# Designing a minibinder against a CopG family protein

The target was a ribbon-helix-helix protein of the CopG family from Brevundimonas sp. SPF441.

Target sequence: MSDKTHANVAARLPQSVIAGLKAEREALGLRSVSAVVERRLQRCVANGFAAGISRQPLSGSRVDLAFKRHFVDALKEIAKDQQADLGSLIYSATADLRAPSRLEGVSTRSHLSADLSGARAA

Starting binder: SLKKKLLRFYRRYSRIFAKFEKEEEDEEIKKQIKRNKKGFEILLLSLADAIEEGDEKEFLLKLEDAEKILDQQFKSFLERKRERKKEKQ

Predicted structure:
């Protein structure tokens, strides 16, 4: 019997993404992979998926995730409004292809110590 | 307390969203603000969930992320507004 406060959703994710999520869970000390994915979804939701939505790969492995029902409902509304499916929202938030939480942008100038920093060019 | 931090976050950004919704005239930008406001509402529920679950680490991480993104969004909106004012002059 499923928990009435939570709903399950599925996405197809490449194995490298799944491995990365497990590593991120451990590094951040979060309680579950679902919590890692939720955090990433929130970054995308906060700016309305401004980086866009990539279609989840058909060759990806099925991953079942559990979120609060109200969060799943909100994601379903976003998916409907943007003519996408829920799995593709999850994929877009976890593949780090065009995640809005990236502060990518301009190349850093070479004479600055920014070349030694974690700054990333898109 | 975490509840006080959440209340402060809610009050601050609700007021800012209301101002931008009222003042913006460009229809396409209005749609963007409405999308961002829906995102803000979803973030509020998620932060409240972290409090209910007693996960202070998750709450603080989510709050920091949300504030950075929202501040960047409004900084961008303000910059565009200043550019539109210069063009009208």
């Amino acid at each position: 019997m499923s928990d009435k406060t939570h709903a399950n959703v599925a996405a197809r994710l490449p194995q490298s993404v799944i491995a990365g999520l497990k590593a991120e869970r451990e590094a951040l000390g979060l309680r579950s992979v679902s919590a890692v994915v939720e955090r990433r979804l929130q970054r995308c939701v906060a700016n309305g998926f401004a980086a866009g939505i990539s279609r989840q790969p058909l060759s990806g492995s099925r991953v079942d995730l559990a979120f609060k029902r109200h969060f799943v409902d909100a994601l379903k509304e976003i998916a409907k409004d943007q003519q996408a499916d829920l799995g593709s929202l999850i994929y877009s938030a976890t593949a780090d292809l065009r995640a809005p939480s990236r502060l990518e942008g301009v190349s850093t100038r070479s004479h600055l110590s920014a070349d030694l920093s974690g700054a990333r060019a898109a | 307390s975490l509840k006080k931090k959440l209340l402060r976050f809610y009050r601050r950004y609700s007021r800012i969203f209301a101002k931008f919704e009222k003042e913006e005239e460009d229809e396409e930008i209005k749609k963007q603000i409405k999308r961002n406001k829906k995102g803000f509402e979803i973030l509020l529920l998620s932060l409240a969930d972290a409090i209910e679950e007693g996960d202070e680490k998750e709450f603080l991480l989510k709050l920091e992320d949300a504030e950075k993104i929202l501040d960047q969004q409004f900084k961008s909106f303000l910059e565009r507004k200043r550019e539109r004012k210069k063009e009208k002059q």

However believable they seem, all structures and binding effects described here were computed, not measured.

## The target's arginines and hydrophobic patch

The first design combined E52D/E58R/L61W, and computed binding went down. On binder helix 3, E58 had formed a salt bridge with target R31; arginine put a like charge there instead, a plausible cost. Binder W61 lay against target R39 as leucine had, but the binder shifted and its S46 lost a hydrogen bond to target E38.

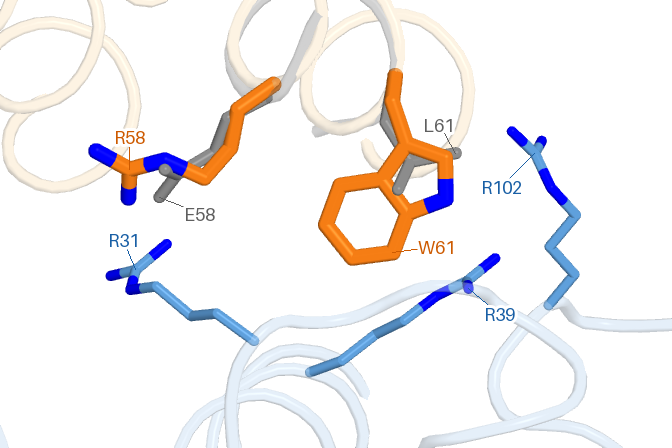
E58R/L61W near target R31 and R39, with the old binder overlaid on the new pose, old side chains gray, new ones orange and target residues blue. These views use one predicted model apiece and draw its polar contacts as dashes; only those that persist from model to model count as bonds in the text.

With R35D/E53Q/D65R, computed binding fell steeply. No reliable complex emerged, so only the old contacts offered clues. Binder E53 had paired with target R31, and binder D65 with target R39 and R43. An arginine facing those last two would probably be repelled.

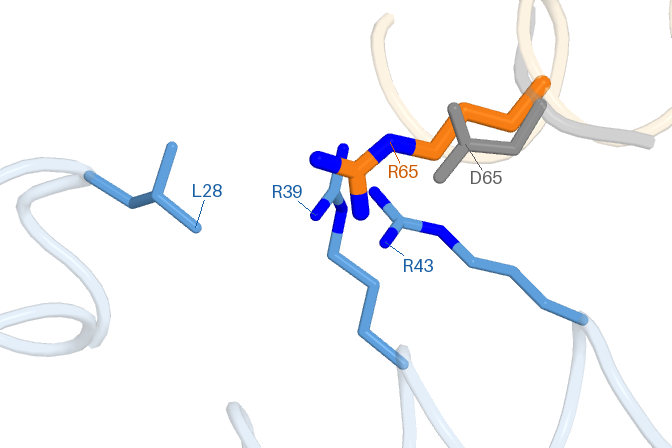
D65R overlaid on the earlier pose, near target R39 and R43.

N36H/I42K/D65M also sent computed binding far down, leaving the binder's placement uncertain. On binder helix 2, I42 had nestled against target V45, F71 and A74, a hydrophobic patch ill suited to lysine's charge. Methionine could not replace the salt bridges of binder D65 either.

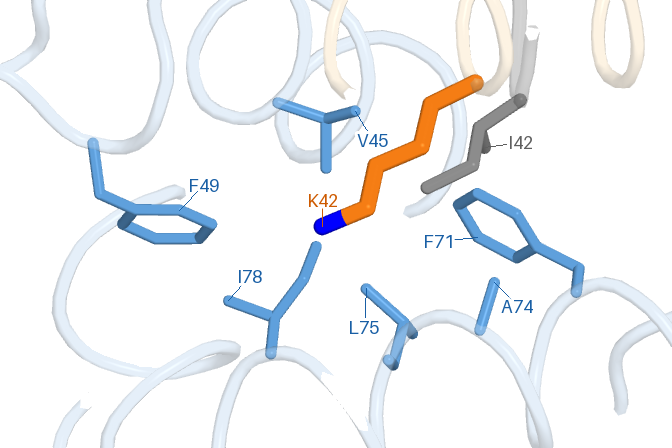
I42K overlaid on the earlier pose, among target V45, F71 and A74.

E53D/K62H/Q73Y lowered computed binding. Binder D53 paired with target K68 instead of R31, and binder Y73 hydrogen-bonded to the target backbone at A46 and N47. Losses may have outweighed these contacts: target E38 lost both its salt bridge to binder K62 and its hydrogen bond to binder S46.

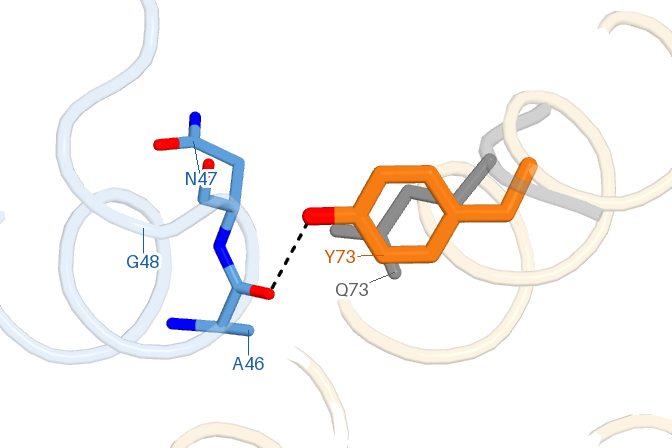
Q73Y beside target A46, N47 and G48.

After D55N/L61K/K62R, computed binding dropped sharply, and no trustworthy arrangement was found. The binder's loop gave up the charge that had paired D55 with target R31, while lysine replaced a leucine that had rested on target R39. Both plausibly suited these arginines poorly.

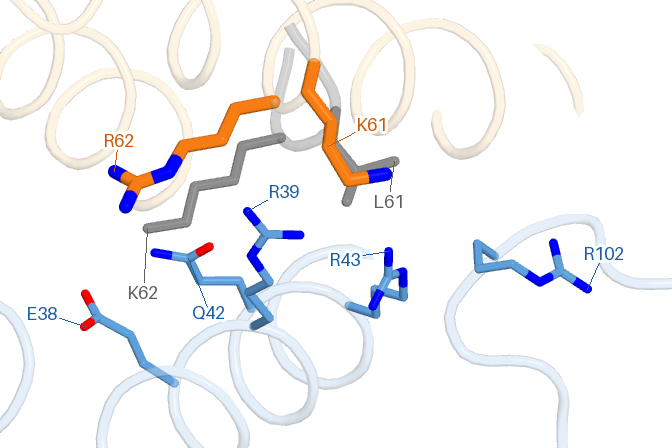
L61K/K62R with target E38, R39, Q42 and R43.

## Around target A46 and D81

K38R/L43V/E53D, still made on the starting binder, raised computed binding greatly and gave the new working design. Binder K38 had only grazed target E77, whereas arginine formed a salt bridge with target D81. Binder V43 sat against target A46, where leucine had met Q42, and binder D53 paired with target K68. E53D had also appeared in a losing design, which hinted that the other mutations mattered, though none was isolated.

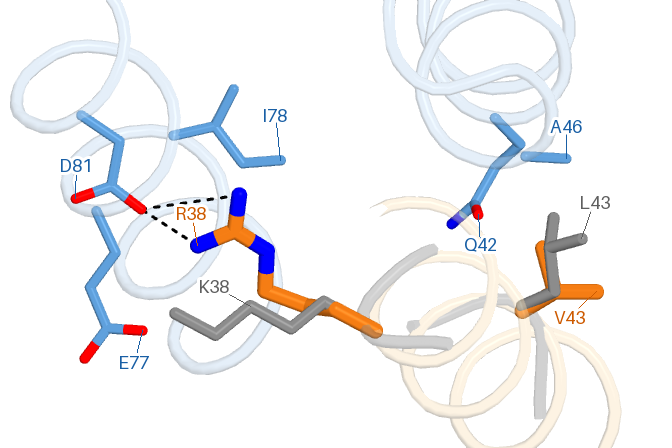
L43V/K38R with target Q42, A46, E77 and D81.

I29L/R38K/V43S brought computed binding far down. Binder K38 paired with target E77 rather than D81, and the small, polar S43 scarcely reached target A46. Binder position 29 made no lasting contact either way, suggesting that the arginine, the valine or both had been valuable.

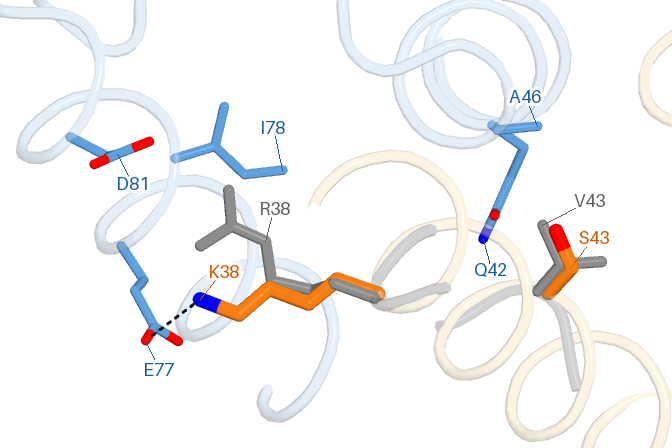
R38K/V43S with target A46, E77 and D81.

With V43Y/D49T/I69T, computed binding again fell a long way. The binder moved, although its Y43 still touched target A46. Binder T49 lacked aspartate's hydrogen bond to target H70, and binder T69 lost most of isoleucine's packing against target R43, A46 and N47. Threonine may have been too short there.

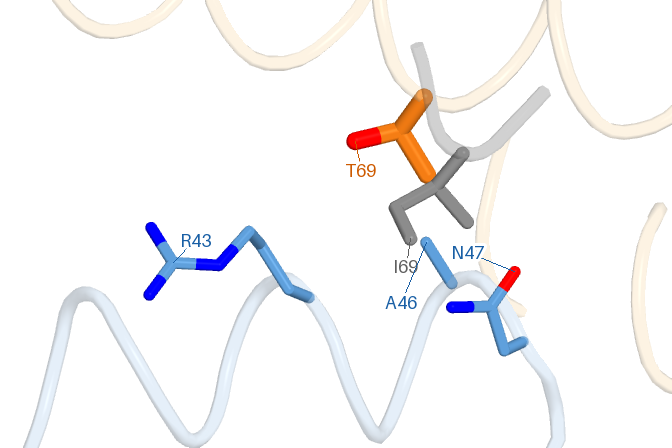
I69T opposite target R43, A46 and N47.

V43E/D53P/E58A caused a large drop in computed binding, with no dependable model of the complex. Glutamate put a charge where valine had met the nonpolar target A46. Proline removed the acid that had paired with target K68 and may have distorted binder helix 2.

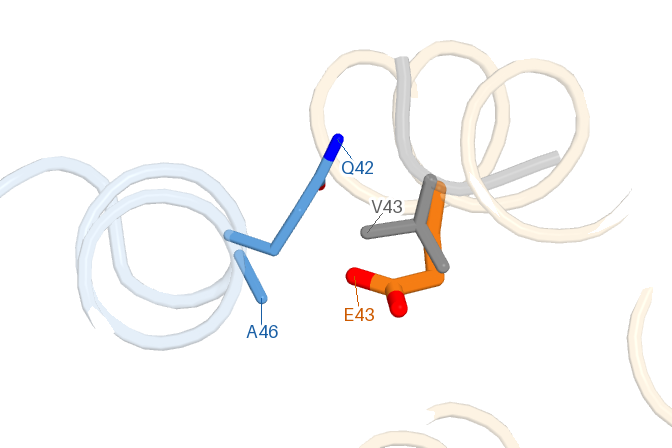
V43E with target Q42 and A46.

## The edges near target L30 and N47

Next came L45R/E58M/Q73V, and computed binding went up, making this the working design. Binder E58 had sat near the like-charged target E38; methionine instead packed against target A35, plausibly trading repulsion for hydrophobic contact. The binder shifted, its R45 touched target H70 as leucine had, and its V73 made no persistent contact.

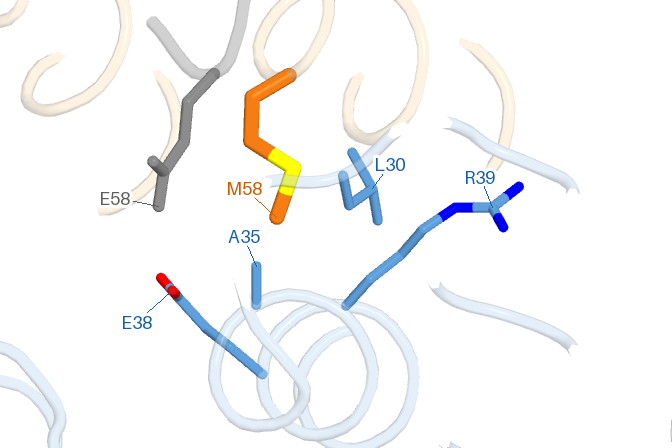
E58M among target L30, A35, E38 and R39.

N36F/M58Q/I69R left computed binding about level and was not kept. Binder F36 leaned on target N47, while binder Q58 and R69 hydrogen-bonded to the target backbone at A35 and R43, respectively. Placing a positive charge beside target R43 may have offset these gains.

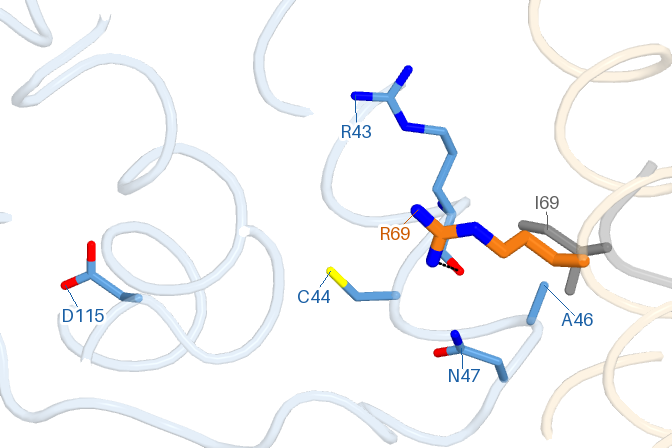
I69R near target R43, A46 and N47.

With N36P/Q72R/V73Y, computed binding was essentially unchanged, and the working design stayed. Binder P36 only brushed the target, like asparagine before it. Binder R72 reached target L116, and binder Y73 hydrogen-bonded to the backbone of target N47. The contacts did not explain why these additions brought no benefit.

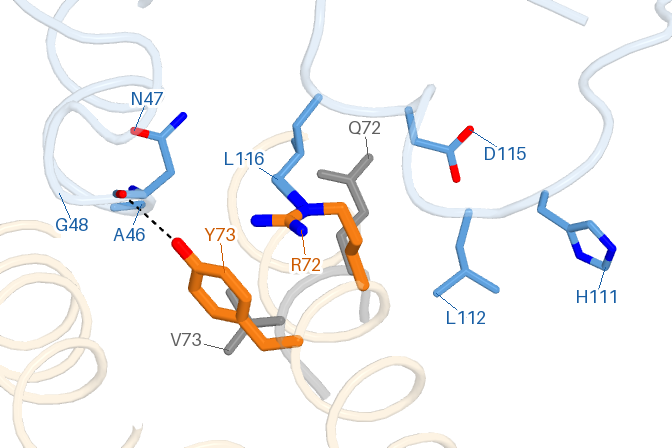
Q72R/V73Y with target N47, D115 and L116.

R35K/K57Q/S76E likewise held computed binding steady and was set aside. Binder K35 lost most of arginine's contact with target G48 and Q82. Binder Q57 kept a backbone hydrogen bond to target L28 but not G29, and binder position 76 remained unengaged. The lost contacts seemed dispensable.

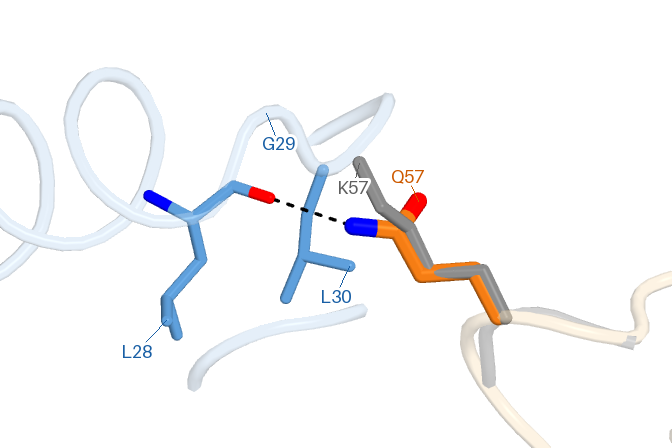
K57Q beside target L28, G29 and L30.

For E41L/A50D/K57R, computed binding rose, and all three mutations entered the working design. Binder positions 41 and 50 made no stable target contact before or after, and binder R57 kept only the hydrogen bond to target L28. These contacts gave no clear explanation, though new packing elsewhere, of binder R38 on target I78 and binder L61 on target L30, may have helped.

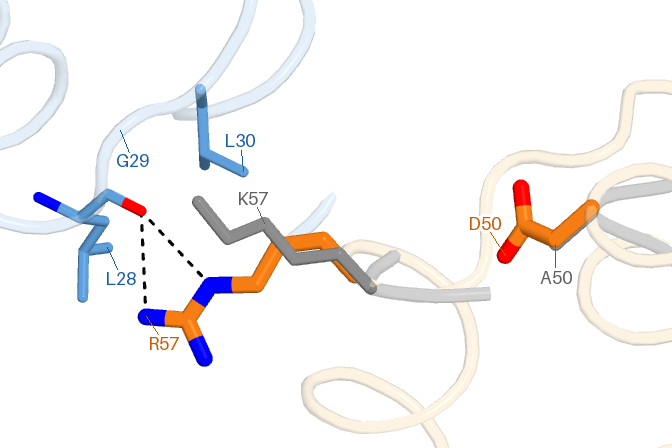
K57R/A50D with target L28, G29 and L30.

## The center around target Q42

G39M/S46H/D65T drove computed binding far down, and the binder could not be placed with confidence. Binder G39 had lain near target V45 and A46, and binder S46 had hydrogen-bonded to target Q42, so larger residues may have crowded the interface. Losing the salt bridges of binder D65 could equally have been responsible.

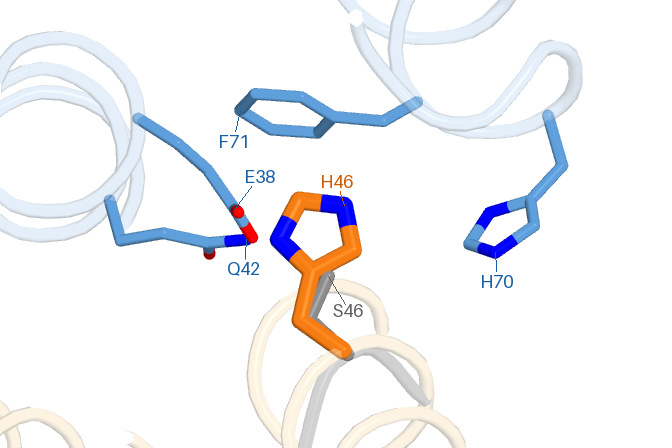
S46H overlaid on the earlier pose, near target E38, Q42, H70 and F71.

S46G/L47M/M58Q made no appreciable difference to computed binding and was not adopted. Glycine gave up the hydrogen bond to target Q42, suggesting that small size mattered more at binder position 46. Binder M47 stayed out of steady contact, while binder Q58 touched target L30 and hydrogen-bonded to the backbone of target A35.

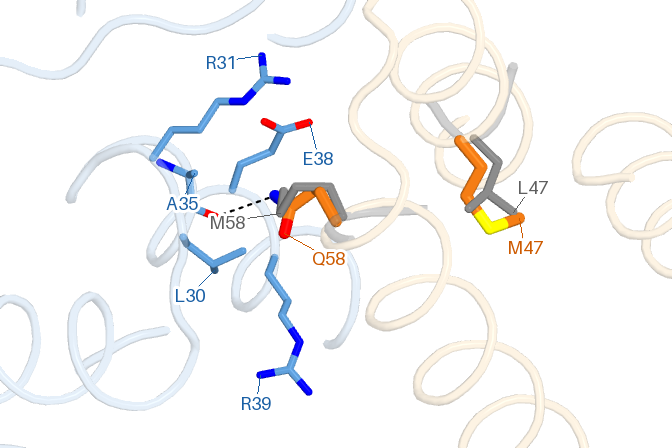
M58Q/L47M with target L30, A35 and E38.

## The interface as a whole

The best design carried K38R/E41L/L43V/L45R/A50D/E53D/K57R/E58M/Q73V. Its computed binding was far above that of the starting binder, and its interface was modelled with confidence.

Final binder: SLKKKLLRFYRRYSRIFAKFEKEEEDEEIKKQIKRNKRGFLIVLRSLADDIEDGDERMFLLKLEDAEKILDQVFKSFLERKRERKKEKQ

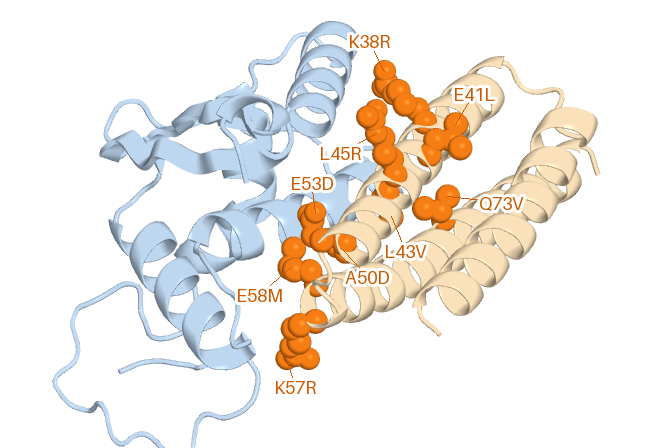
The final complex, with the target pale blue, the binder pale orange and side chains that differ from the start as orange spheres.

Because mutations always came in groups, the preferences at single positions remain inferences. On binder helix 2, the predictions favored hydrophobic I42 against target V45, F71 and A74, compact nonpolar V43 against target A46, and a small residue at position 46. Charged binder residues flanked this core: R38 toward target D81, D49 toward target H70, and D53 toward target K68.

On the binder's loop and helix 3, they favored acids facing arginines, with D55 at target R31 and D65 at target R39 and R43, plus K62 opposite target E38. Binder L61 and I69 supplied packing, and position 58 did well with an uncharged methionine or glutamine near target L30 and A35.

The predictions disfavored designs that put charge at binder positions 42 or 43, bulk at 39 or 46, a positive residue at 58 or 61, or a short polar one at 43 or 69, as well as every design that removed the acid at 65.